The binder covers a mostly helical surface, edged by a strand and loops, on a bacterial excinuclease ABC C subunit-like protein. This patch of the target mixes charged side chains with aromatic and aliphatic ones. The binder is a helical miniprotein of 87 residues.

Target sequence: MSRSYDVYILASRYRGTLYVGVTNDLPRRIAEHKAGAADGFTKKYNIKILVHVEEYSSILEARTREHVLKRWRRDWKIALIEKLNPDWRDLSNDL

Starting binder: DEVLELADRLYRASRLVLRGEYPEAEGAVDELMPLLRRSGSQALRQAWRAMQLLLGAAGSEDDSPEARRELAERQREVDRAYERVVQ

Computed backbone of the complex, before any changes:
């Protein structure tokens, strides 16, 4: 059975504090973040705007990508976000 | 052969990393993702993973001797992954 895993980036605001995560249920995970029920770091720093999403069919691939993005310096993450989302729109509205 | 073509495109992306052309390398790899999914090739998935690890090392702010050694090793891993596909 094919499965879907999303690697995502949250932001506190336009070019704000960034958080990289992975999930197999993006709508539920984003709702948890917005409610402050998902992660102490994102709750503490108000990191709730979904600014980037990538879909994978393999958990290994998704975890690899998450790890890679977490290593990236900030300007690389910003460039990645702005390639498809230059206005840092909250993509959760499309879920 | 689609597998060989995709492997060649990933390998060329690794050369962009060596030239310091990181956004171009990332873009080239991102364009390949749908095609990699369709191929089903385990060797291509391993090559993609090697390329991702290379991009992770290249994107790190760590410029220590250890980080430079890691970058070189990741490049060798991409080369080995490519060779496995083209054999």
């Amino acid at each position: 059975m094919s499965r879907s895993y999303d690697v995502y980036i949250l932001a506190s605001r336009y070019r704000g504090t960034l958080y990289v995560g992975v999930t197999n249920d993006l709508p539920r995970r984003i709702a948890e973040h917005k409610a402050g029920a998902a992660d102490g770091f994102t709750k503490k720093y108000n990191i709730k705007i979904l600014v980037h999403v990538e879909e994978y069919s393999s958990i290994l691939e998704a975890r690899t990508r998450e790890h890679v993005l977490k290593r990236w310096r900030r300007d690389w993450k910003i460039a990645l976000i702005e390639k498809l989302n230059p206005d840092w729109r909250d993509l959760s509205n499309d879920l | 052969d689609e597998v060989l073509e995709l492997a060649d495109r990933l390998y060329r992306a690794s050369r962009l990393v060596l030239r310091g052309e990181y956004p171009e390398a990332e873009g080239a790899v991102d364009e390949l993702m749908p095609l990699l999914r369709r191929s089903g090739s385990q060797a291509l998935r391993q090559a993609w993973r090697a390329m991702q690890l290379l991009l992770g090392a290249a994107g790190s702010e760590d410029d220590s001797p250890e980080a430079r050694r890691e970058l070189a090793e990741r490049q060798r891993e991409v080369d080995r992954a490519y060779e496995r596909v083209v054999q």

All structures and outcomes here are computed rather than measured, with each substitution judged by its predicted interface. Each candidate is built from the running best, initially the starting binder, and compared with it. Substitutions are always in the binder.

## Candidate 1

What happens on changing leucine 55 to isoleucine?

Prediction: The substitution is computed to be strongly unfavorable. In binder helix 3, Leu55 makes a backbone hydrogen bond to target Trp72, whereas the candidate has no reliable placement. Isoleucine branches next to the backbone and may distort this stretch of helix.

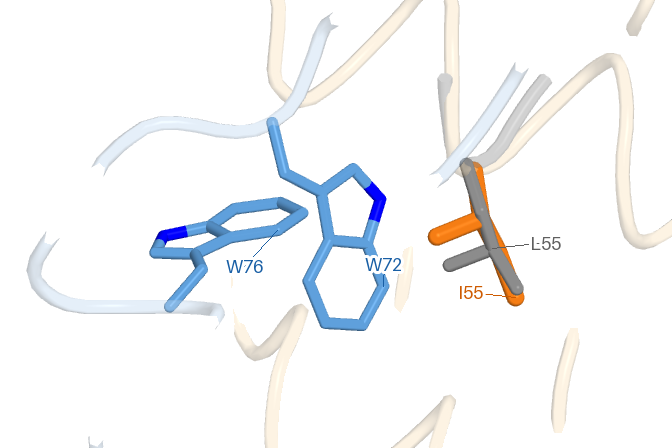
Leucine 55 to isoleucine, with the old side chain gray, the new one orange, and target Trp72 and Trp76 blue. Dashes in these pictures mark polar contacts in a single prediction; the text goes by what most predictions agree on, which may be fewer bonds.

## Candidate 2

What about alanine 57 to tyrosine with alanine 58 to methionine?

Prediction: This pair is computed to be highly unfavorable. Both helix 3 alanines only graze the target, the first at Arg71 and the second at Arg73 and Trp76. With the larger residues, docking becomes uncertain, possibly through crowding.

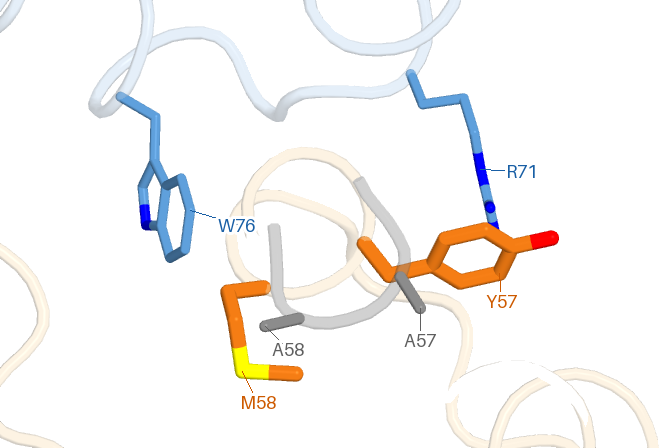
Alanine 57 to tyrosine and alanine 58 to methionine, overlaid on the earlier pose beside target Arg71 and Trp76.

## Candidate 3

How do glycine 27 to alanine and arginine 37 to leucine fare?

Prediction: Together they are computed to be favorable, giving a new running best. In binder helix 2, position 37 trades a hydrogen bond to the backbone of target Glu55 for packing against target Glu61, while position 27 still skims target Lys83. Binder Asp30 gains a salt bridge to that lysine, and binder Glu26 no longer lies near the like-charged target Glu54. Packing, charge pairing and alanine's preference for helices could all contribute.

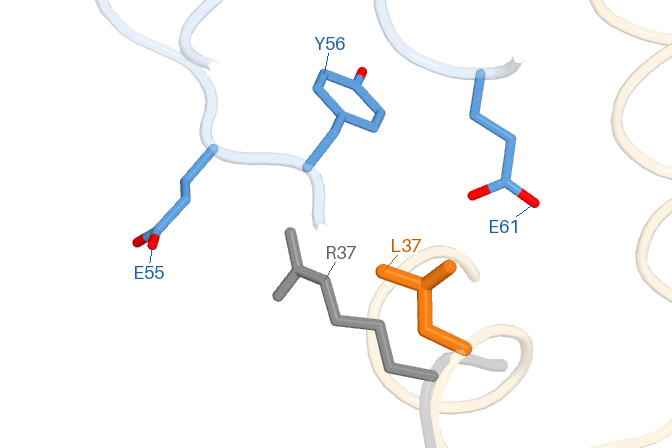
Arginine 37 to leucine, with target Glu55, Tyr56 and Glu61.

## Candidate 4

What follows from changing glutamate 70 to tyrosine?

Prediction: The effect is computed to be very unfavorable. Binder Glu70, in helix 4, forms a salt bridge with target Arg71. Tyrosine cannot supply that negative charge, which may explain why no dependable complex emerges.

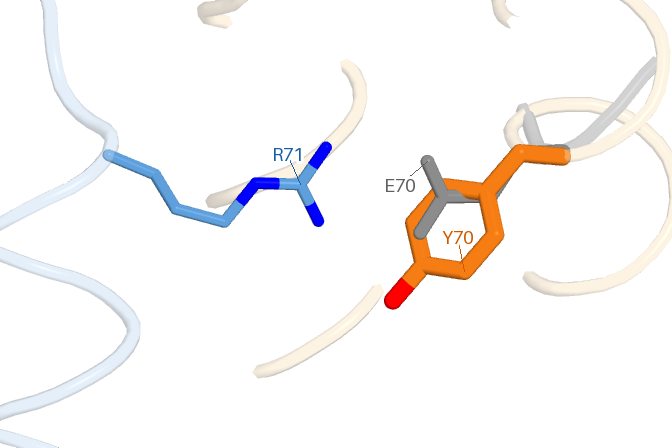
Glutamate 70 to tyrosine, overlaid on the earlier pose beside target Arg71.

## Candidate 5

What comes of combining alanine 27 to glutamine, tryptophan 48 to tyrosine and serine 60 to aspartate?

Prediction: The trio is computed to be strongly unfavorable. Binder Trp48, in helix 3, rests against target Tyr56 and Glu61, while binder Ala27 and loop residue Ser60 brush target Lys83 and Arg71, respectively. The candidate cannot be placed reliably. Shrinking the aromatic ring is a plausible cause, but is not tested alone.

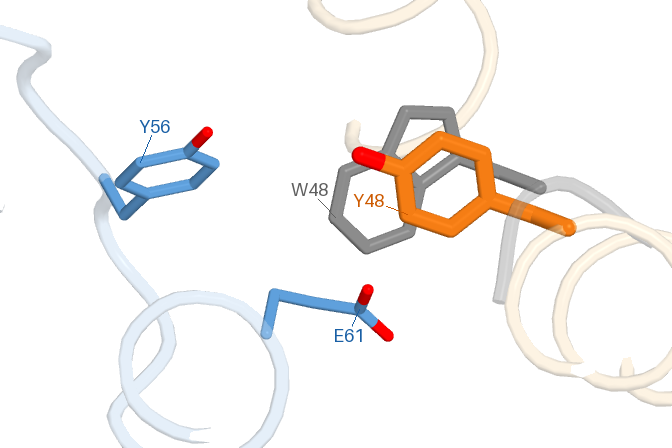
Tryptophan 48 to tyrosine, with target Tyr56 and Glu61.

## Candidate 6

How about methionine 33 to arginine, alanine 57 to tryptophan and glycine 59 to tryptophan?

Prediction: This set is computed to be highly unfavorable. Beforehand, binder Met33 lies against target Tyr56, binder Ala57 grazes target Arg71, and binder Gly59 shares a backbone-to-backbone hydrogen bond with target Arg73. Afterward, no clear binding mode remains. Either the added charge or the bulky rings could be responsible.

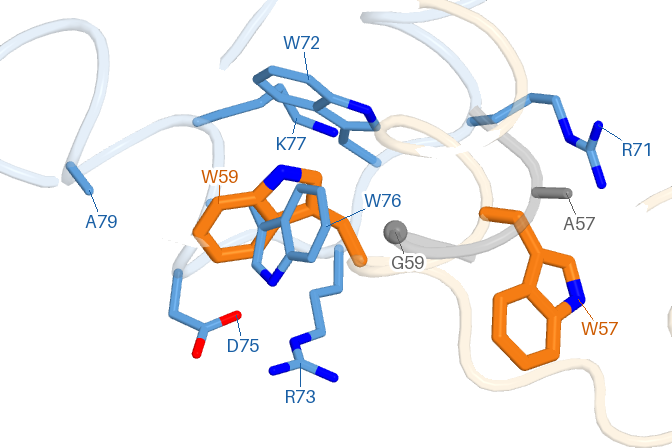
Glycine 59 to tryptophan and alanine 57 to tryptophan, overlaid on the earlier pose near target Arg71, Trp72, Arg73 and Trp76.

## Candidate 7

What does alanine 13 to serine do?

Prediction: Computed to be favorable, it joins the running best. Neither residue at this helix 1 position makes steady contact with the target, and binder Arg45 loses a salt bridge to target Glu61. The contacts do not explain the gain.

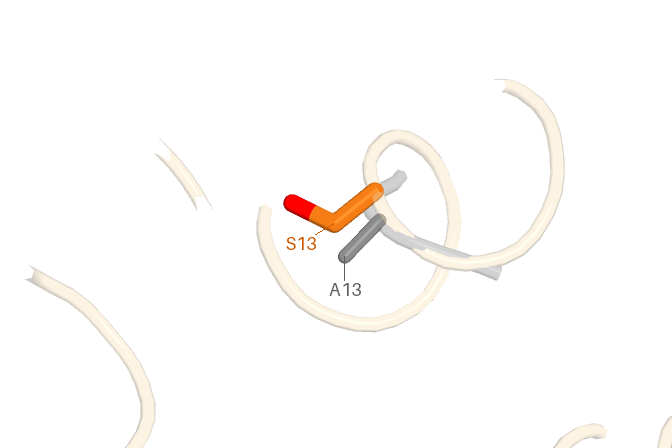
Alanine 13 to serine, with no target residue close enough to show.

## Candidate 8

How does glutamine 52 to methionine fare?

Prediction: Methionine is computed to be unfavorable. Binder Gln52, in helix 3, hydrogen-bonds to target Arg65. Its replacement instead lies against target Thr64, Arg65 and Val68, while binder Trp48 loses its packing against target Tyr56. The added nonpolar contact apparently does not repay these losses.

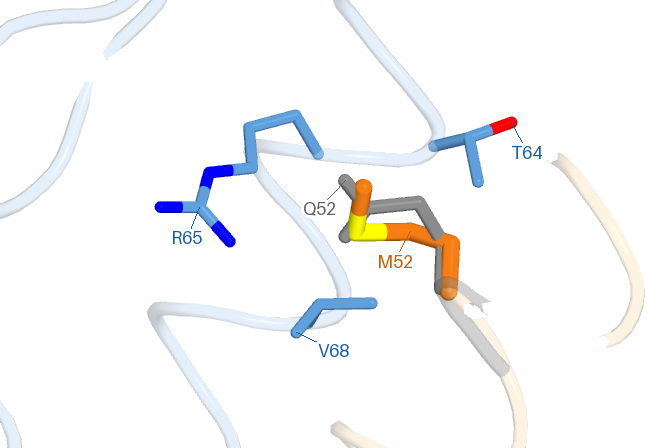
Glutamine 52 to methionine, with target Thr64, Arg65 and Val68.

## Candidate 9

What happens with alanine 57 to glutamine and alanine 58 to asparagine?

Prediction: The combination is computed to be very unfavorable. The alanines' light contacts with target Arg71 and Trp76 give way to an uncertain placement. This polar pair fares like the more hydrophobic pair in candidate 2, suggesting that at least one position needs to stay small.

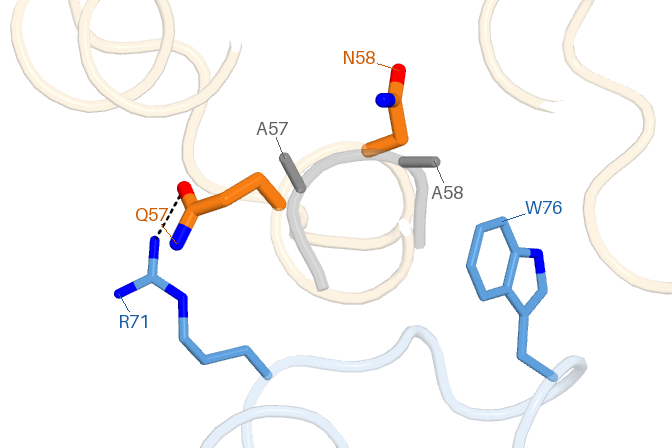
Alanine 57 to glutamine and alanine 58 to asparagine, with target Arg71 and Trp76.

## Candidate 10

What about arginine 49 to histidine with glycine 56 to alanine?

Prediction: Jointly they are computed to be strongly unfavorable. In helix 3, binder Arg49 hydrogen-bonds to target Thr64, and binder Gly56 skims target Val68, Arg71 and Trp72. The candidate yields no trustworthy arrangement, and either substitution could be the cause.

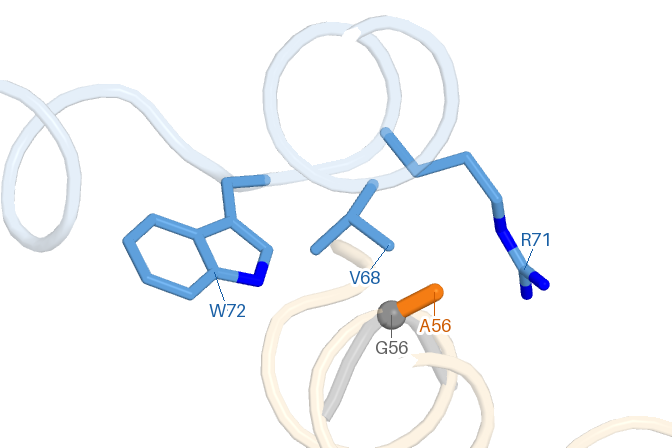
Glycine 56 to alanine, with target Val68, Arg71 and Trp72.

## Candidate 11

What does glycine 56 to alanine do alone?

Prediction: It is computed to be highly unfavorable. One added methyl group beside target Val68, Arg71 and Trp72 leaves the docking unresolved. This could account for candidate 10, so the effect of histidine at binder position 49 remains unknown.

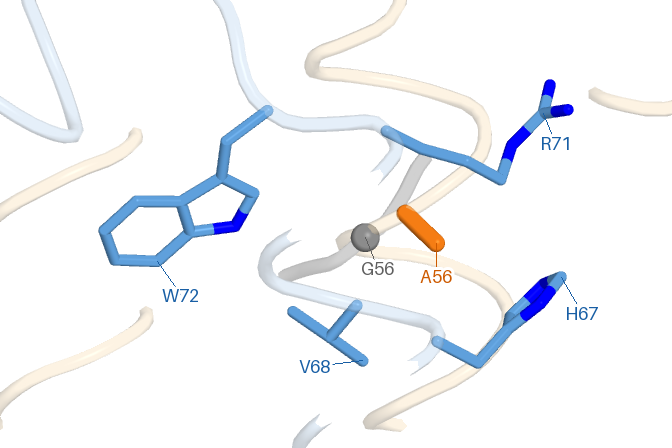
Glycine 56 to alanine, with target His67, Val68, Arg71 and Trp72.

## Candidate 12

What follows from changing glutamate 26 to glutamine?

Prediction: The substitution is computed to be favorable and is carried forward. In the running best, binder Glu26 of helix 2 packs against target Lys83 and forms a salt bridge with it. Glutamine instead lightly touches target Trp76, Ala79 and Leu80. An uncharged residue may suit this largely nonpolar patch better, even at the cost of a salt bridge.

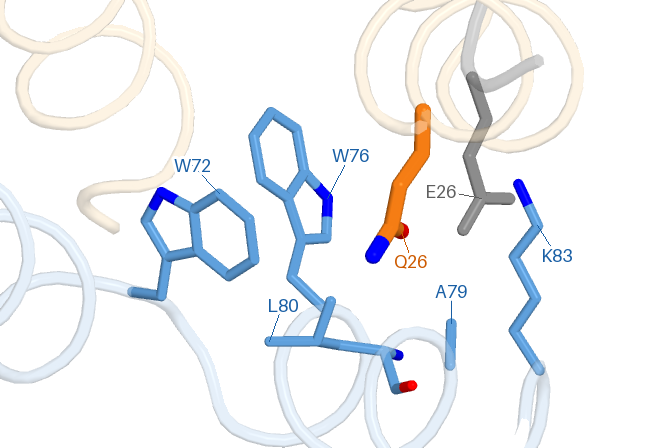
Glutamate 26 to glutamine, with target Trp72, Trp76, Ala79, Leu80 and Lys83.

## Candidate 13

How do glutamine 26 to isoleucine, alanine 27 to serine and leucine 37 to phenylalanine fare?

Prediction: The set is computed to be favorable, and all three enter the running best. Binder Ile26 now nestles against target Trp72 and Trp76. Like their predecessors, binder Ser27 grazes target Lys83 and binder Phe37 lies against target Tyr56 and Glu61.

Elsewhere, binder Met33 gains packing against target Tyr56, and binder Arg49 against target Leu60 and Glu61. Binder Asp30 loses its hold on target Lys83, as does binder Trp48 on target Thr64. Better coverage of the target's aromatic rings may explain the gain, though no single substitution can be credited.

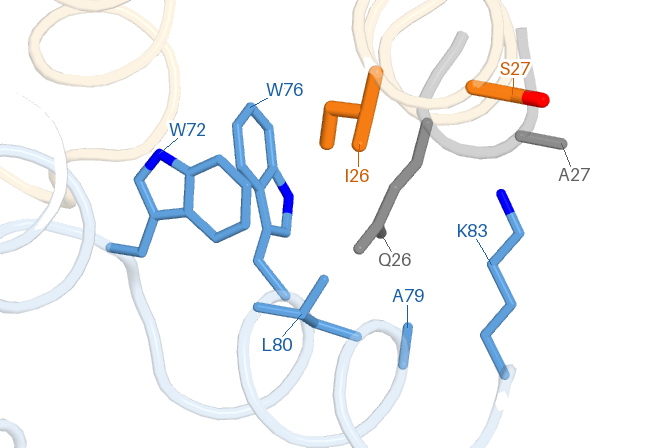
Glutamine 26 to isoleucine and alanine 27 to serine, near target Trp72, Trp76 and Lys83.

## Candidate 14

What does glycine 56 to alanine do in this running best?

Prediction: Once more it is computed to be strongly unfavorable. Alanine presses against target Val68 and Arg71, which glycine only skims. However, binder Leu55 and Gly59 lose their backbone hydrogen bonds to target Trp72 and Arg73, and binder Leu53 loses its packing against target Thr64. The methyl group seems to wedge helix 3 away.

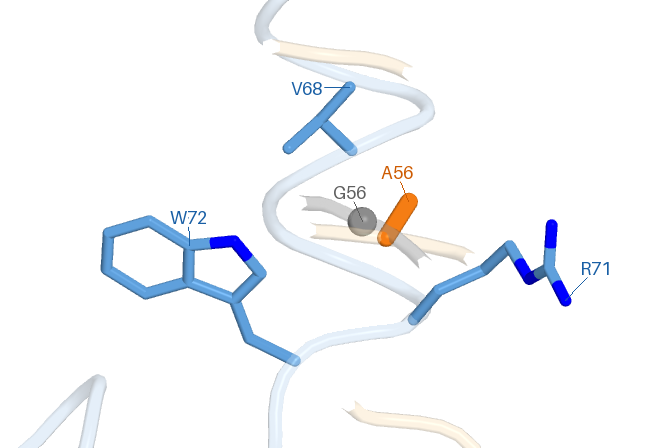
Glycine 56 to alanine, beside target Val68, Arg71 and Trp72.

## Candidate 15

How about arginine 45 to histidine?

Prediction: The exchange is computed to be roughly neutral, so the running best keeps arginine. At this helix 3 position, a salt bridge to target Glu61 becomes a hydrogen bond to the same residue, suggesting that a full positive charge is not essential.

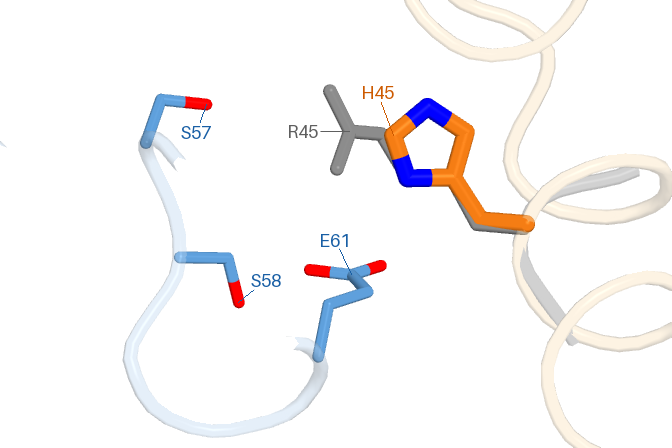
Arginine 45 to histidine, with target Ser57, Ser58 and Glu61.

## Candidate 16

What comes of phenylalanine 37 to serine, glutamine 52 to leucine and glycine 59 to alanine?

Prediction: Taken together, they are computed to be unfavorable. Binder position 37 loses its packing against target Tyr56 and Glu61. Binder Leu52 rests against target Thr64 and Arg65 without glutamine's hydrogen bond. Binder Ala59 retains a backbone hydrogen bond to target Arg73 and adds contact with target Trp72 and Trp76.

Among other shifts, binder Asp30 gains a salt bridge to target Arg65, binder Arg49 loses one to target Glu61, and binder Leu55 loses its bond to target Trp72. The losses appear to dominate, but cannot be assigned to one substitution.

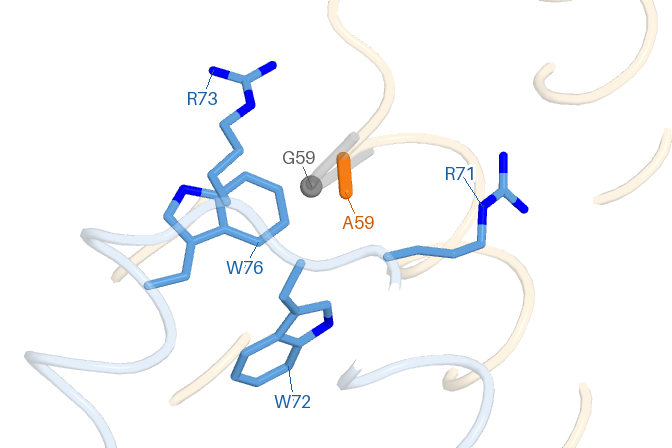
Glycine 59 to alanine, with target Arg71, Trp72, Arg73 and Trp76.

## Candidate 17

What happens on changing leucine 54 to phenylalanine?

Prediction: Phenylalanine is computed to be about neutral and is not kept. Neither side chain at this helix 3 position steadily touches the target. Binder Ser27 gains a hydrogen bond to target Lys83, and binder Asp30 a salt bridge to target Arg65, without evident benefit.

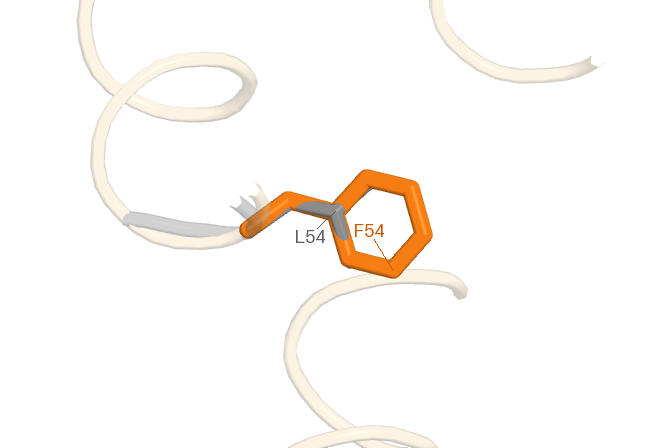
Leucine 54 to phenylalanine, with no target residue near enough to draw.

## Candidate 18

How does glycine 56 to leucine fare?

Prediction: Leucine is computed to be very unfavorable. It turns glancing contacts with target Val68 and Arg71 into packing, but binder Leu53, Leu55 and Gly59 lose the same interactions as in candidate 14. There appears to be no room for a side chain here.

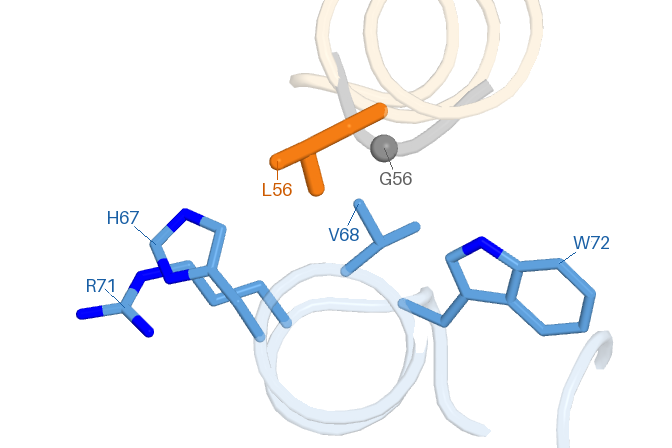
Glycine 56 to leucine, with target His67, Val68, Arg71 and Trp72.

## What the predictions favor

The overall best is candidate 13, whose interface is confidently modelled and computed to be far more favorable than the starting one. Relative to the start, it carries alanine 13 to serine, glutamate 26 to isoleucine, glycine 27 to serine and arginine 37 to phenylalanine.

Final binder: DEVLELADRLYRSSRLVLRGEYPEAISAVDELMPLLFRSGSQALRQAWRAMQLLLGAAGSEDDSPEARRELAERQREVDRAYERVVQ

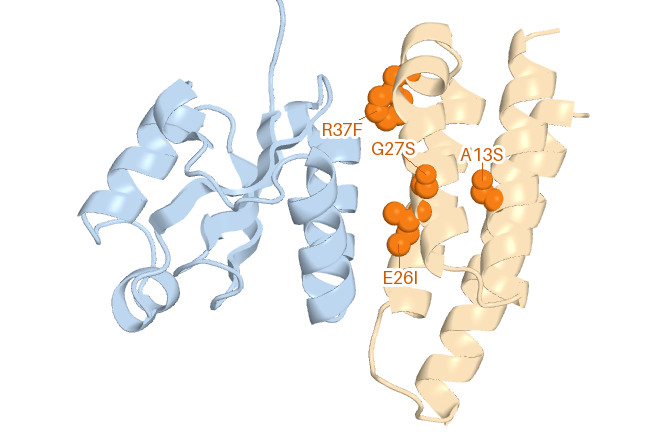
The final complex, with the target pale blue, the binder pale orange, and side chains that differ from the start as orange spheres.

Along binder helix 2, the predictions favor nonpolar and aromatic side chains. Binder Tyr22 covers target Trp76, binder Ile26 meets target Trp72 and Trp76, and binder Met33 and Phe37 join Trp48 of helix 3 around target Tyr56. Support for these choices comes mainly from contacts and combined substitutions.

They also favor selected polar partners: binder Gln52 for target Arg65, and an acidic binder Glu70 for target Arg71. Binder Arg45 and Arg49 pair with target Glu61, although histidine serves about as well at binder position 45.

Most clearly, they favor a close approach at the end of helix 3, where the backbones of binder Leu55 and Gly59 bond to target Trp72 and Arg73. For the binder, that means keeping glycine at 56, avoiding isoleucine at 55, and not enlarging Ala57 and Ala58 together. Extra packing that costs those backbone hydrogen bonds is predicted to be a poor trade.